# Fitting an antibody to an anti-restriction nuclease

One aspartate on the anti-restriction nuclease sits within reach of two antibody loops, with glutamates and a patch of hydrophobic side chains nearby. This surface is our target, and our binder is an antibody Fv.

The target sequence: MIIDSQSVVQYTIKIDILEELYKFLPNLYYSIVNELVEELHLENNDFLIGTYKDLSKAGYFYVIPAPGKSIDDVLKTIMIYVHDYEIEDYFE

The starting design: VH: EVQLVESGGGLVQPGGSLRLSCAASGFTLPPRQMHWVRQSPGKGLEWVARILVGSGGTRYADSVKGRFTISADTSKNTAYLQMNSLRAEDTAIYYCSRLTISYGLALPYWGQGTLVTVSS VL: DIQMTQSPILLSASVGDRVTITCRASQDIGNDLAWYQQRTNGSPRLLIYSASSLASGVPSRFSGSRSGTDFTLTISSLQPEDEADYYCQQNFGYPWTFGAGTKVEIK

Backbone model:
């Protein structure tokens, strides 16, 4: 049996401002998160990202970087898209 | 006071090109998501394109894909719509609009519009 | 694409009347529905977002509601300045789409 020489690494990340959005505006949270995931997949081939259906996981995402891509670079990309929604300005 | 001002409309022949501009001013923070919407007697209001300014993520209506390009210049707080291979059915008033999430994913800010006429 | 079927196309009413405009989505769009007003020679103005939330500066006589894929804009007591075209718009999925509009006239 061939031993897989390339591992798939899955990360669970939490985006605090999205968790805060869920607390106050859960319908808007789902709308933004659905759009965010679609945009990230359409514009980027460097990682997979998805949501959890469990409500206790609001603001949490699974992320699977492509081979050779660092989680840090992937996180920077994700946060650029999150910032385009100006969520911080709503709470400030 | 917050303002969006479209410019660059005019009369153009089929197959021609125009570049529309949308200058934003008076906002506390620079716009991060800009949309173009057009209005014509035949089709009413039609969403055309959107840009996420930071990421550069773009979306287009099928009727304009491959012909129109949305872009933004953050140093000038200006969004653009480059329109190529124009057709008679592109004749419309073109509005730019800014999205902010305090109004959900709706469009709370609109400019006055700029008229594009595509005619032989 | 998500079709938004708006009715009526034309509505004629008197000052003080209760006016309703409906919009039906061709699929489930949740609450991702906005209503706009457009007066003659004006730009669209956001009235209602997220199906039922009143935008800042919009008079409280305007309200929105949802039942499944059917959405309603209500003007509880029509005023002369409400004479305009009204549009619904879904922002659930790209391409975003508008209803065909309802012209509201004062008789």
């Amino acid at each position: 049996m061939i031993i897989d020489s390339q591992s798939v690494v899955q990360y669970t990340i939490k985006i605090d401002i999205l968790e805060e959005l869920y607390k106050f505006l859960p319908n808007l949270y789902y709308s933004i998160v659905n759009e965010l995931v679609e945009e990230l997949h359409l514009e980027n081939n460097d990682f997979l990202i998805g949501t959890y259906k469990d409500l206790s996981k609001a603001g949490y995402f699974y992320v699977i970087p492509a081979p050779g891509k660092s989680i840090d670079d992937v996180l920077k990309t994700i946060m650029i898209y999150v910032h385009d929604y100006e969520i911080e300005d709503y709470f400030e | 006071e917050v303002q969006l001002v479209e410019s660059g409309g005019g009369l153009v022949q089929p197959g021609g090109s125009l570049r529309l501009s949308c200058a934003a001013s008076g906002f506390t923070l620079p716009p991060r998501q800009m949309h173009w919407v057009r209005q014509s007697p035949g089709k009413g209001l039609e969403w055309v394109a959107r840009i996420l300014v930071g990421s550069g993520g773009t979306r287009y209506a099928d009727s304009v894909k491959g012909r129109f390009t949305i872009s933004a210049d953050t140093s000038k707080n200006t969004a653009y719509l480059q329109m190529n291979s124009l057709r008679a059915e592109d004749t419309a008033i073109y509005y730019c609009s800014r999205l902010t999430i305090s109004y959900g994913l709706a469009l709370p800010y609109w400019g006055q519009g700029t008229l594009v006429t595509v005619s032989s | 694409d998500i079709q938004m079927t708006q009715s009526p196309i034309l509505l004629s009413a008197s000052v003080g009347d209760r006016v309703t405009i409906t919009c039906r989505a061709s699929q489930d769009i949740g609450n991702d529905l906005a209503w706009y007003q457009q007066r003659t020679n004006g730009s669209p103005r956001l009235l209602i977002y997220s199906a039922s939330s009143l935008a800042s500066g919009v008079p409280s006589r305007f309200s929105g509601s949802r039942s499944g894929t059917d959405f309603t804009l209500t003007i509880s007591s029509l005023q002369p300045e409400d004479e305009a075209d009204y549009y619904c718009q879904q922002n659930f999925g790209y391409p975003w789409t508008f209803g065909a509009g309802t012209k509201v006239e004062i008789k």

Every structure and effect on binding here is computed, not measured. HC and LC mark the antibody's heavy and light chains, each numbered sequentially; residues without a prefix belong to the target.

That aspartate is D84. At the start, it forms a salt bridge with HC R32 and hydrogen bonds with HC G54 and HC S55. HC R50, HC R59 and HC R98 pair with glutamates, while HC I101 lies against the hydrophobic patch. We compare each design with the best so far, the working design.

## HC G54->H, HC I101->V and LC D32->L

These edits are predicted to be tolerated, without a gain, so we keep the start. HC H54 adds hydrogen bonding to D84, but the shorter HC V101 gives up L28, I32 and Y85, and LC L32 loses the hydrogen bond to S31. Gains and losses may cancel.

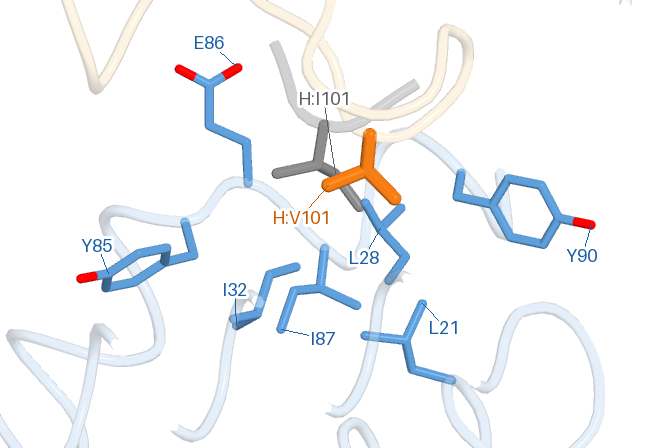
HC I101->V, old side chain gray and new orange, beside the target's L28, I87 and Y90 in blue. Dashes in these pictures mark polar contacts in a single prediction; a bond that most other predictions lack is treated as absent in the text.

## HC R50->N, HC T58->E and LC N31->I

Predicted affinity is far lower, and the antibody cannot be placed reliably. HC R50 normally pairs with E35 and E39, and HC T58 lies near E43. Removing positive charge while adding negative charge plausibly suits this acidic helix poorly.

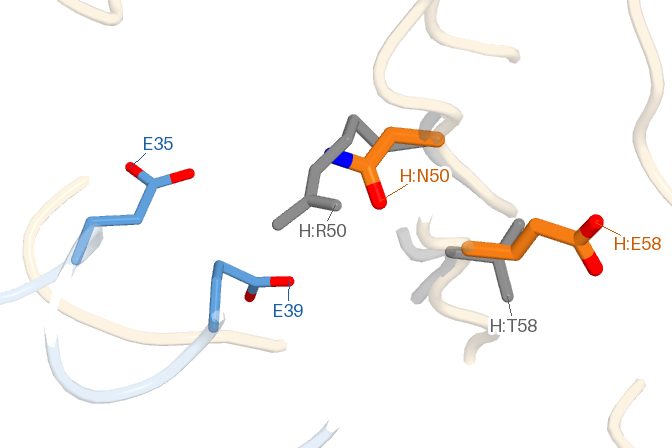
HC R50->N and HC T58->E, laid onto the earlier pose near E35 and E39.

## HC V53->L, HC G104->L and LC D32->Y

This combination is predicted to diminish binding greatly, leaving no trustworthy pose. The original residues sit by D84, L28 and S31, respectively. Every replacement is larger, so crowding is a possible cause.

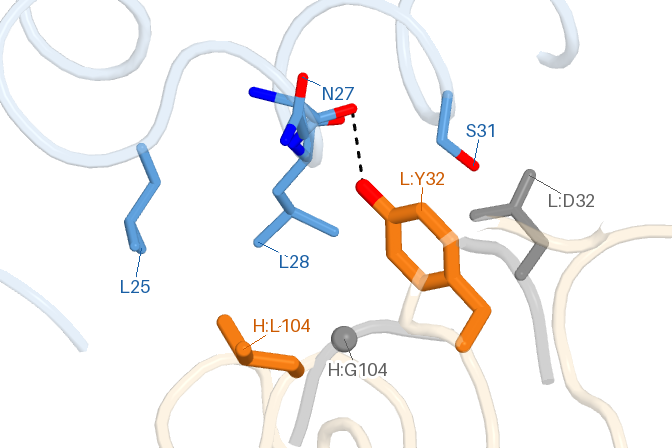
LC D32->Y and HC G104->L with N27, L28 and S31.

## HC G54->P, HC S55->I and HC I101->K

Predicted affinity decreases sharply. With the new geometry uncertain, we reason from the old. Proline lacks a backbone NH and isoleucine lacks a hydroxyl, threatening the hydrogen bonds to D84, while lysine brings charge into the hydrophobic patch.

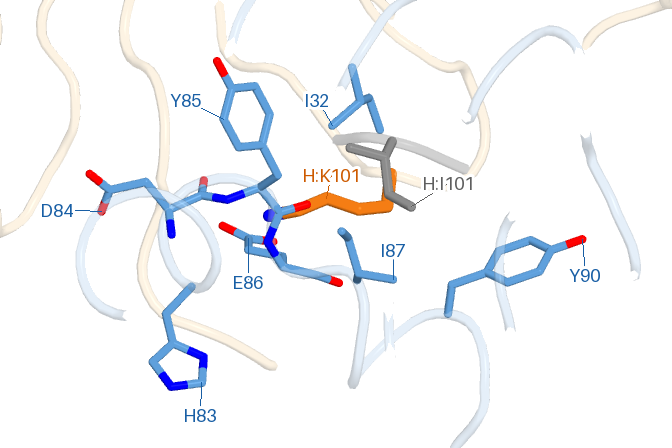
HC I101->K, superimposed on the earlier pose among I32, Y85, I87 and Y90.

## HC S55->V, HC G57->R and HC L105->Q

Together these are predicted to be very damaging, and no dependable complex emerges. Valine cannot reproduce the side-chain hydrogen bond from HC S55 to D84, arginine may crowd its loop, and glutamine makes the contact with Y85 more polar. Any could contribute.

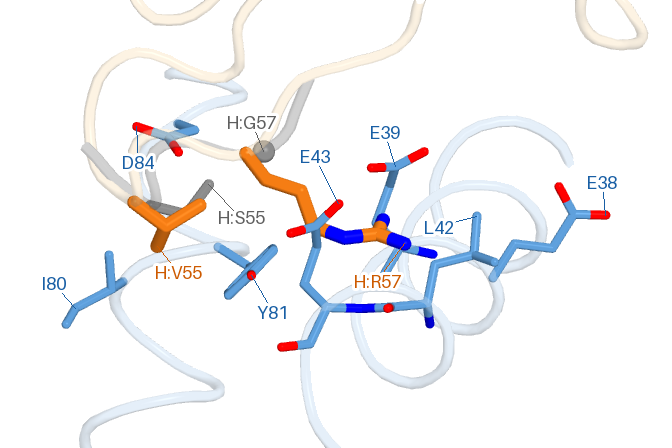
HC S55->V and HC G57->R, laid onto the earlier pose near E43, Y81 and D84.

## HC R32->G, HC G57->A and LC D32->L

These edits are predicted to boost binding greatly, giving a new working design. HC G32 surrenders the salt bridge to D84 but hydrogen bonds to it through the backbone, and neighbouring HC P31 settles against H83 and E86. Perhaps removing the long arginine lets the loop fit more closely.

Meanwhile, HC A57 rests its methyl group on E43, and LC L32 loses the bond to S31. We cannot credit any one edit.

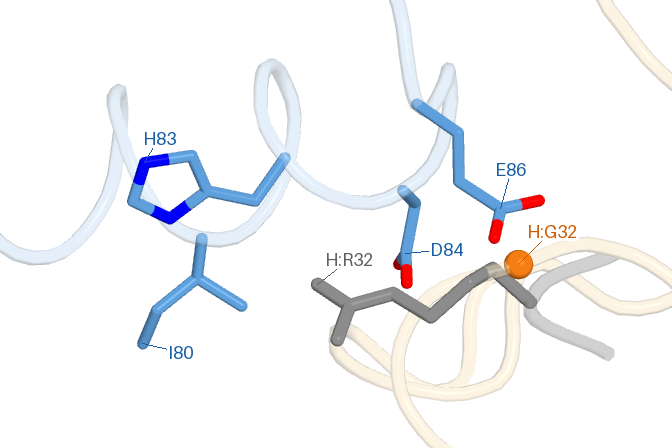
HC R32->G with H83, D84 and E86.

## HC L52->G and HC I101->V

Predicted affinity is essentially unchanged, and the working design stands. HC G52 largely lets go of D84, but HC Q33 now contacts it, possibly compensating. HC V101 keeps I87 and trades L28, I32 and Y90 for Y85.

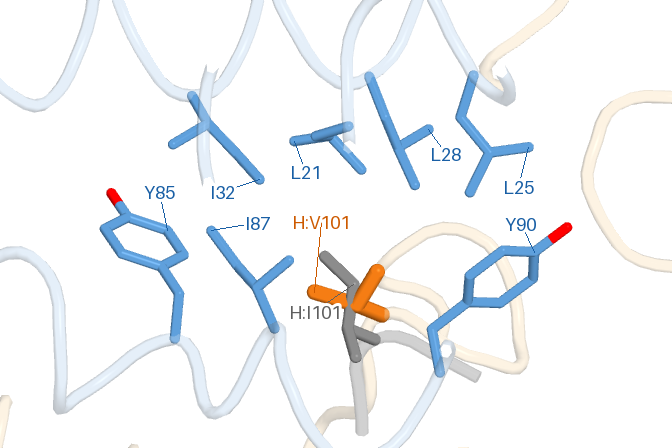
HC I101->V among L28, I32, Y85, I87 and Y90.

## HC G54->H, HC I101->V and LC G30->R

This set is predicted to be tolerated but no better, so it is not kept. LC R30 reaches N27 and Y30, where glycine has no steady contact. HC H54 adds packing against I80, and HC V101 loses I32. New contacts alone do not guarantee a predicted gain.

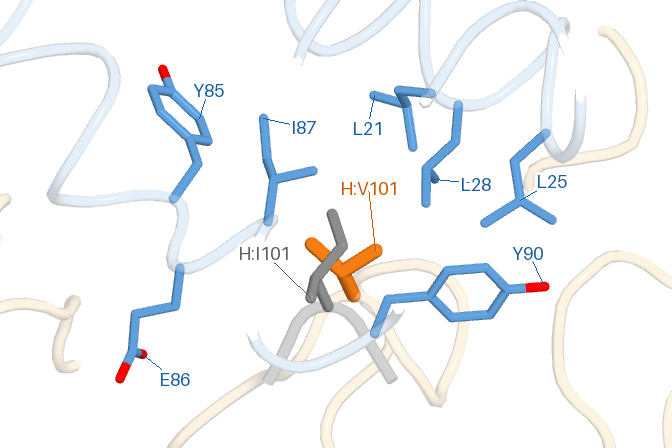
HC I101->V beside L28, I87 and Y90.

## HC I101->V and LC G30->R

Predicted affinity increases, and both edits carry forward. LC R30 again hydrogen bonds to N27 and lies against Y30, plausibly extending the interface, while HC V101 retains I87 and Y90 but releases L28 and I32. The previous design differs only by HC G54->H, so that histidine appears to cancel the pair's benefit.

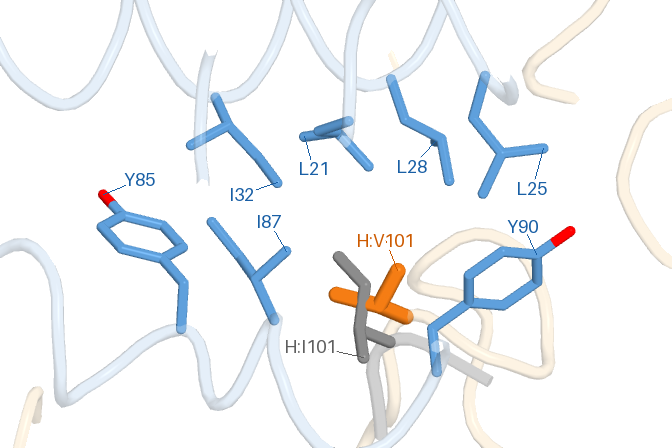
HC I101->V with L28, I32, I87 and Y90.

## HC R59->L, HC G104->K and LC L32->M

Here predicted affinity is much lower, with no reliable placement. Leucine cannot make the salt bridges from HC R59 to E38 and E39, and lysine adds bulk and charge near L28. Either may matter; the methionine's role is unclear.

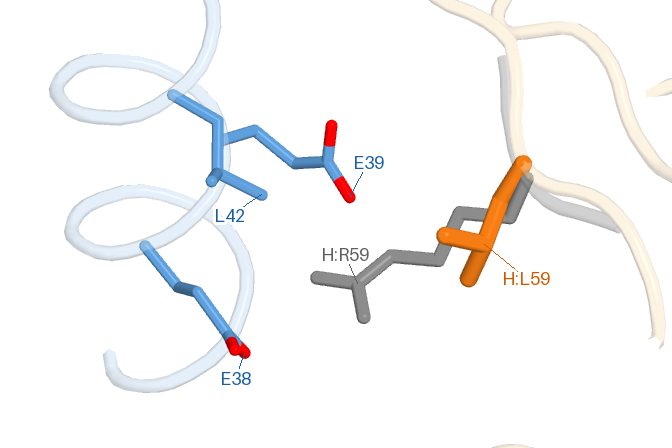
HC R59->L, superimposed on the earlier pose by E38, E39 and L42.

## HC L52->G, HC L105->G and LC W96->K

The trio is predicted to be advantageous and joins the working design. Unlike the tryptophan, which has no consistent target contact, LC K96 forms a salt bridge with E35, taking over from HC R50.

The glycines shed leucine packing, HC 52 against D84 and Y85, and HC 105 against L28 and I32. Yet HC Q33 now meets Y85, and HC V53 gains a backbone hydrogen bond to D84. Smaller side chains may help the loops settle, though we cannot separate that from the new charge.

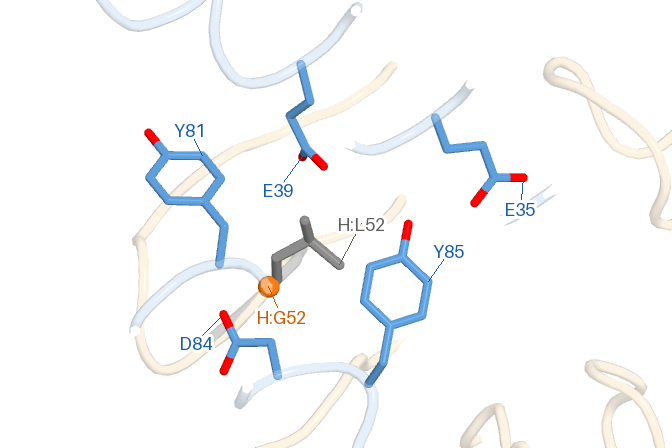
HC L52->G near Y81, D84 and Y85.

## HC G32->M, HC G52->R and HC V101->W

These edits are predicted to diminish binding severely, and the pose becomes uncertain. Both glycines lie by D84, and the valine fits against L28, Y85 and I87. There may be too little room for such large replacements.

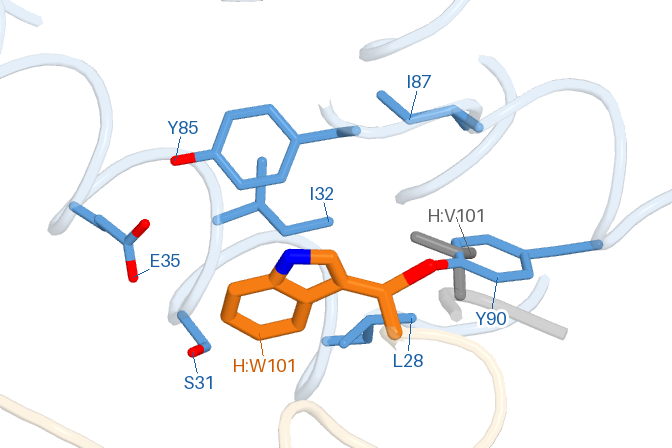
HC V101->W among L28, I32, Y85 and I87.

## HC T100->E, HC S102->Y and LC N31->S

Predicted affinity decreases steeply. HC Y102 gains packing against Y90, but LC S31 loses the asparagine's hydrogen bond to N27, and the backbone bonds from HC G32 and HC V53 to D84 disappear. HC E100 only grazes Y90 and may be repelled by nearby acids.

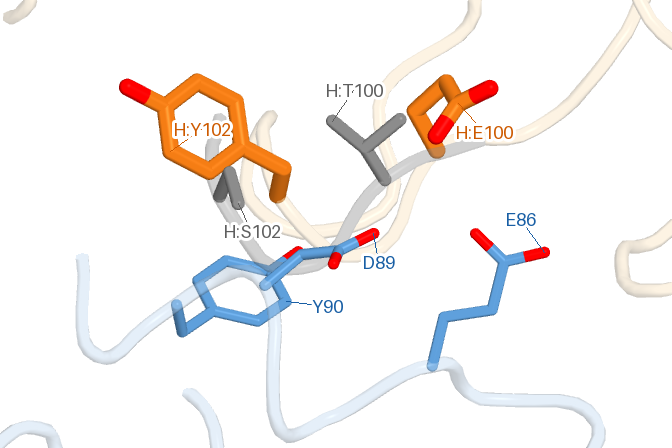
HC S102->Y and HC T100->E with E86, D89 and Y90.

## HC P31->K and HC T58->Y

This pair is predicted to be damaging. HC K31 gains a salt bridge to E88 but loses H83, and HC G32 no longer bonds to D84. HC Y58, like the threonine, hardly meets the target. Proline's rigidity may be worth more here than another charge pair.

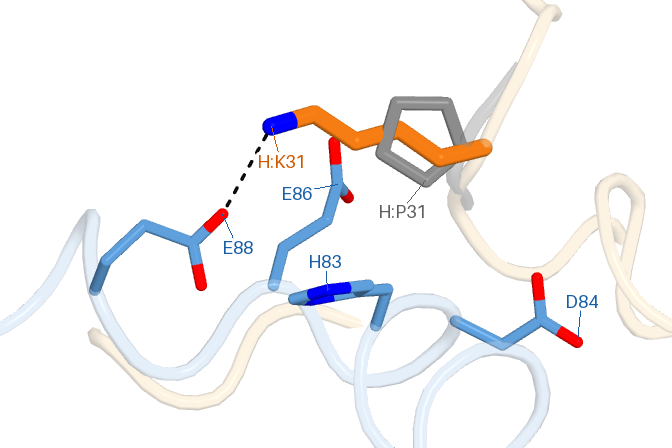
HC P31->K beside H83, D84, E86 and E88.

## HC G32->H, HC G52->N and HC G105->I

Predicted affinity is far lower, without a credible pose to inspect. Each edit adds a side chain where glycine lies near D84 or L28, which may obstruct the fit. Earlier designs accommodate large residues at all three positions, however, so size alone is an incomplete explanation.

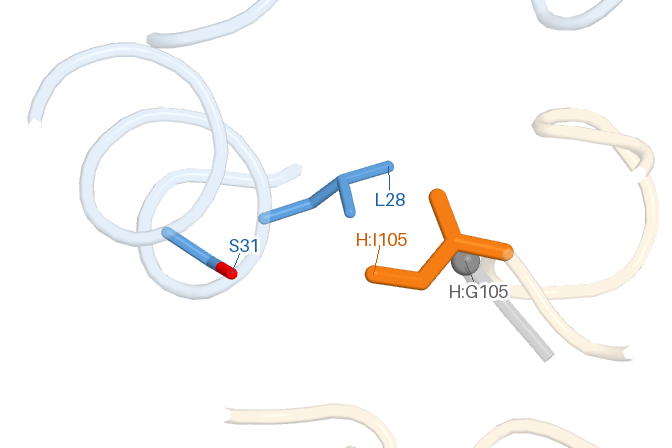
HC G105->I near L28 and S31.

## HC P31->I and LC N91->Y

These edits are predicted to diminish binding. HC I31 keeps E86 but loses H83, and HC V53 loses its bond to D84. LC Y91, like the asparagine, only brushes the target. Both replacements of HC P31 thus coincide with lost bonding to D84, suggesting that proline helps position the loops.

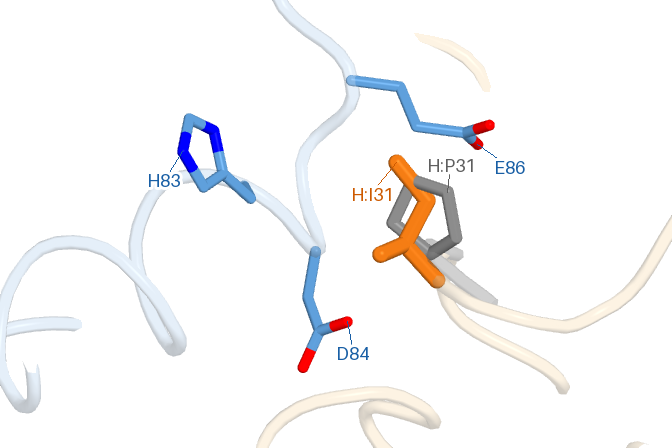
HC P31->I with H83, D84 and E86.

## What this target wants

The best design overall carries HC R32->G, HC L52->G, HC G57->A, HC I101->V, HC L105->G, LC G30->R, LC D32->L and LC W96->K. Its predicted affinity is far higher than the start's, and its interface is modelled with confidence.

Its sequence: VH: EVQLVESGGGLVQPGGSLRLSCAASGFTLPPGQMHWVRQSPGKGLEWVARIGVGSGATRYADSVKGRFTISADTSKNTAYLQMNSLRAEDTAIYYCSRLTVSYGGALPYWGQGTLVTVSS VL: DIQMTQSPILLSASVGDRVTITCRASQDIRNLLAWYQQRTNGSPRLLIYSASSLASGVPSRFSGSRSGTDFTLTISSLQPEDEADYYCQQNFGYPKTFGAGTKVEIK

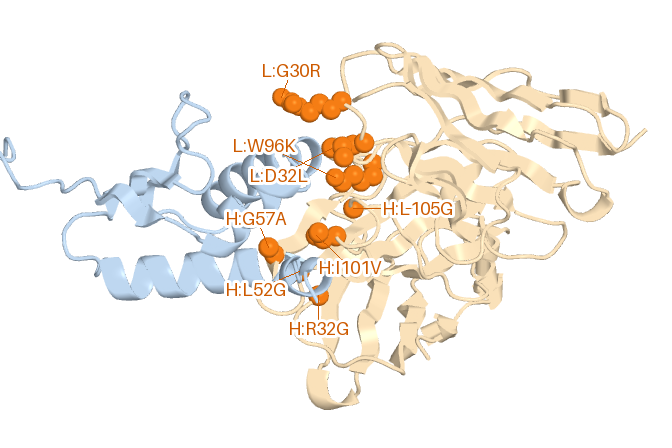
The final complex, target pale blue and antibody pale orange, with side chains that differ from the start as orange spheres.

The predictions favor surrounding D84 with backbone hydrogen bonds from HC G32 and HC 53 to 55, plus the hydroxyl of HC S55. Nearby, they favor proline at HC 31 and small residues at HC 52 and HC 57.

For the glutamates, they favor positive partners: LC K96 for E35, HC R59 for E38, HC R50 for E39 and HC R98 for E86. The hydrophobic patch takes a modest aliphatic residue at HC 101, with glycines at HC 104 and HC 105, while N27 takes hydrogen bonds from LC R30 and LC N31.

Since the edits come in groups, the cautions are inferences: the predictions disfavor bulk in the loops around D84, charge or a large ring at HC 101, added acidic residues, and removing the arginines that face the acidic helix.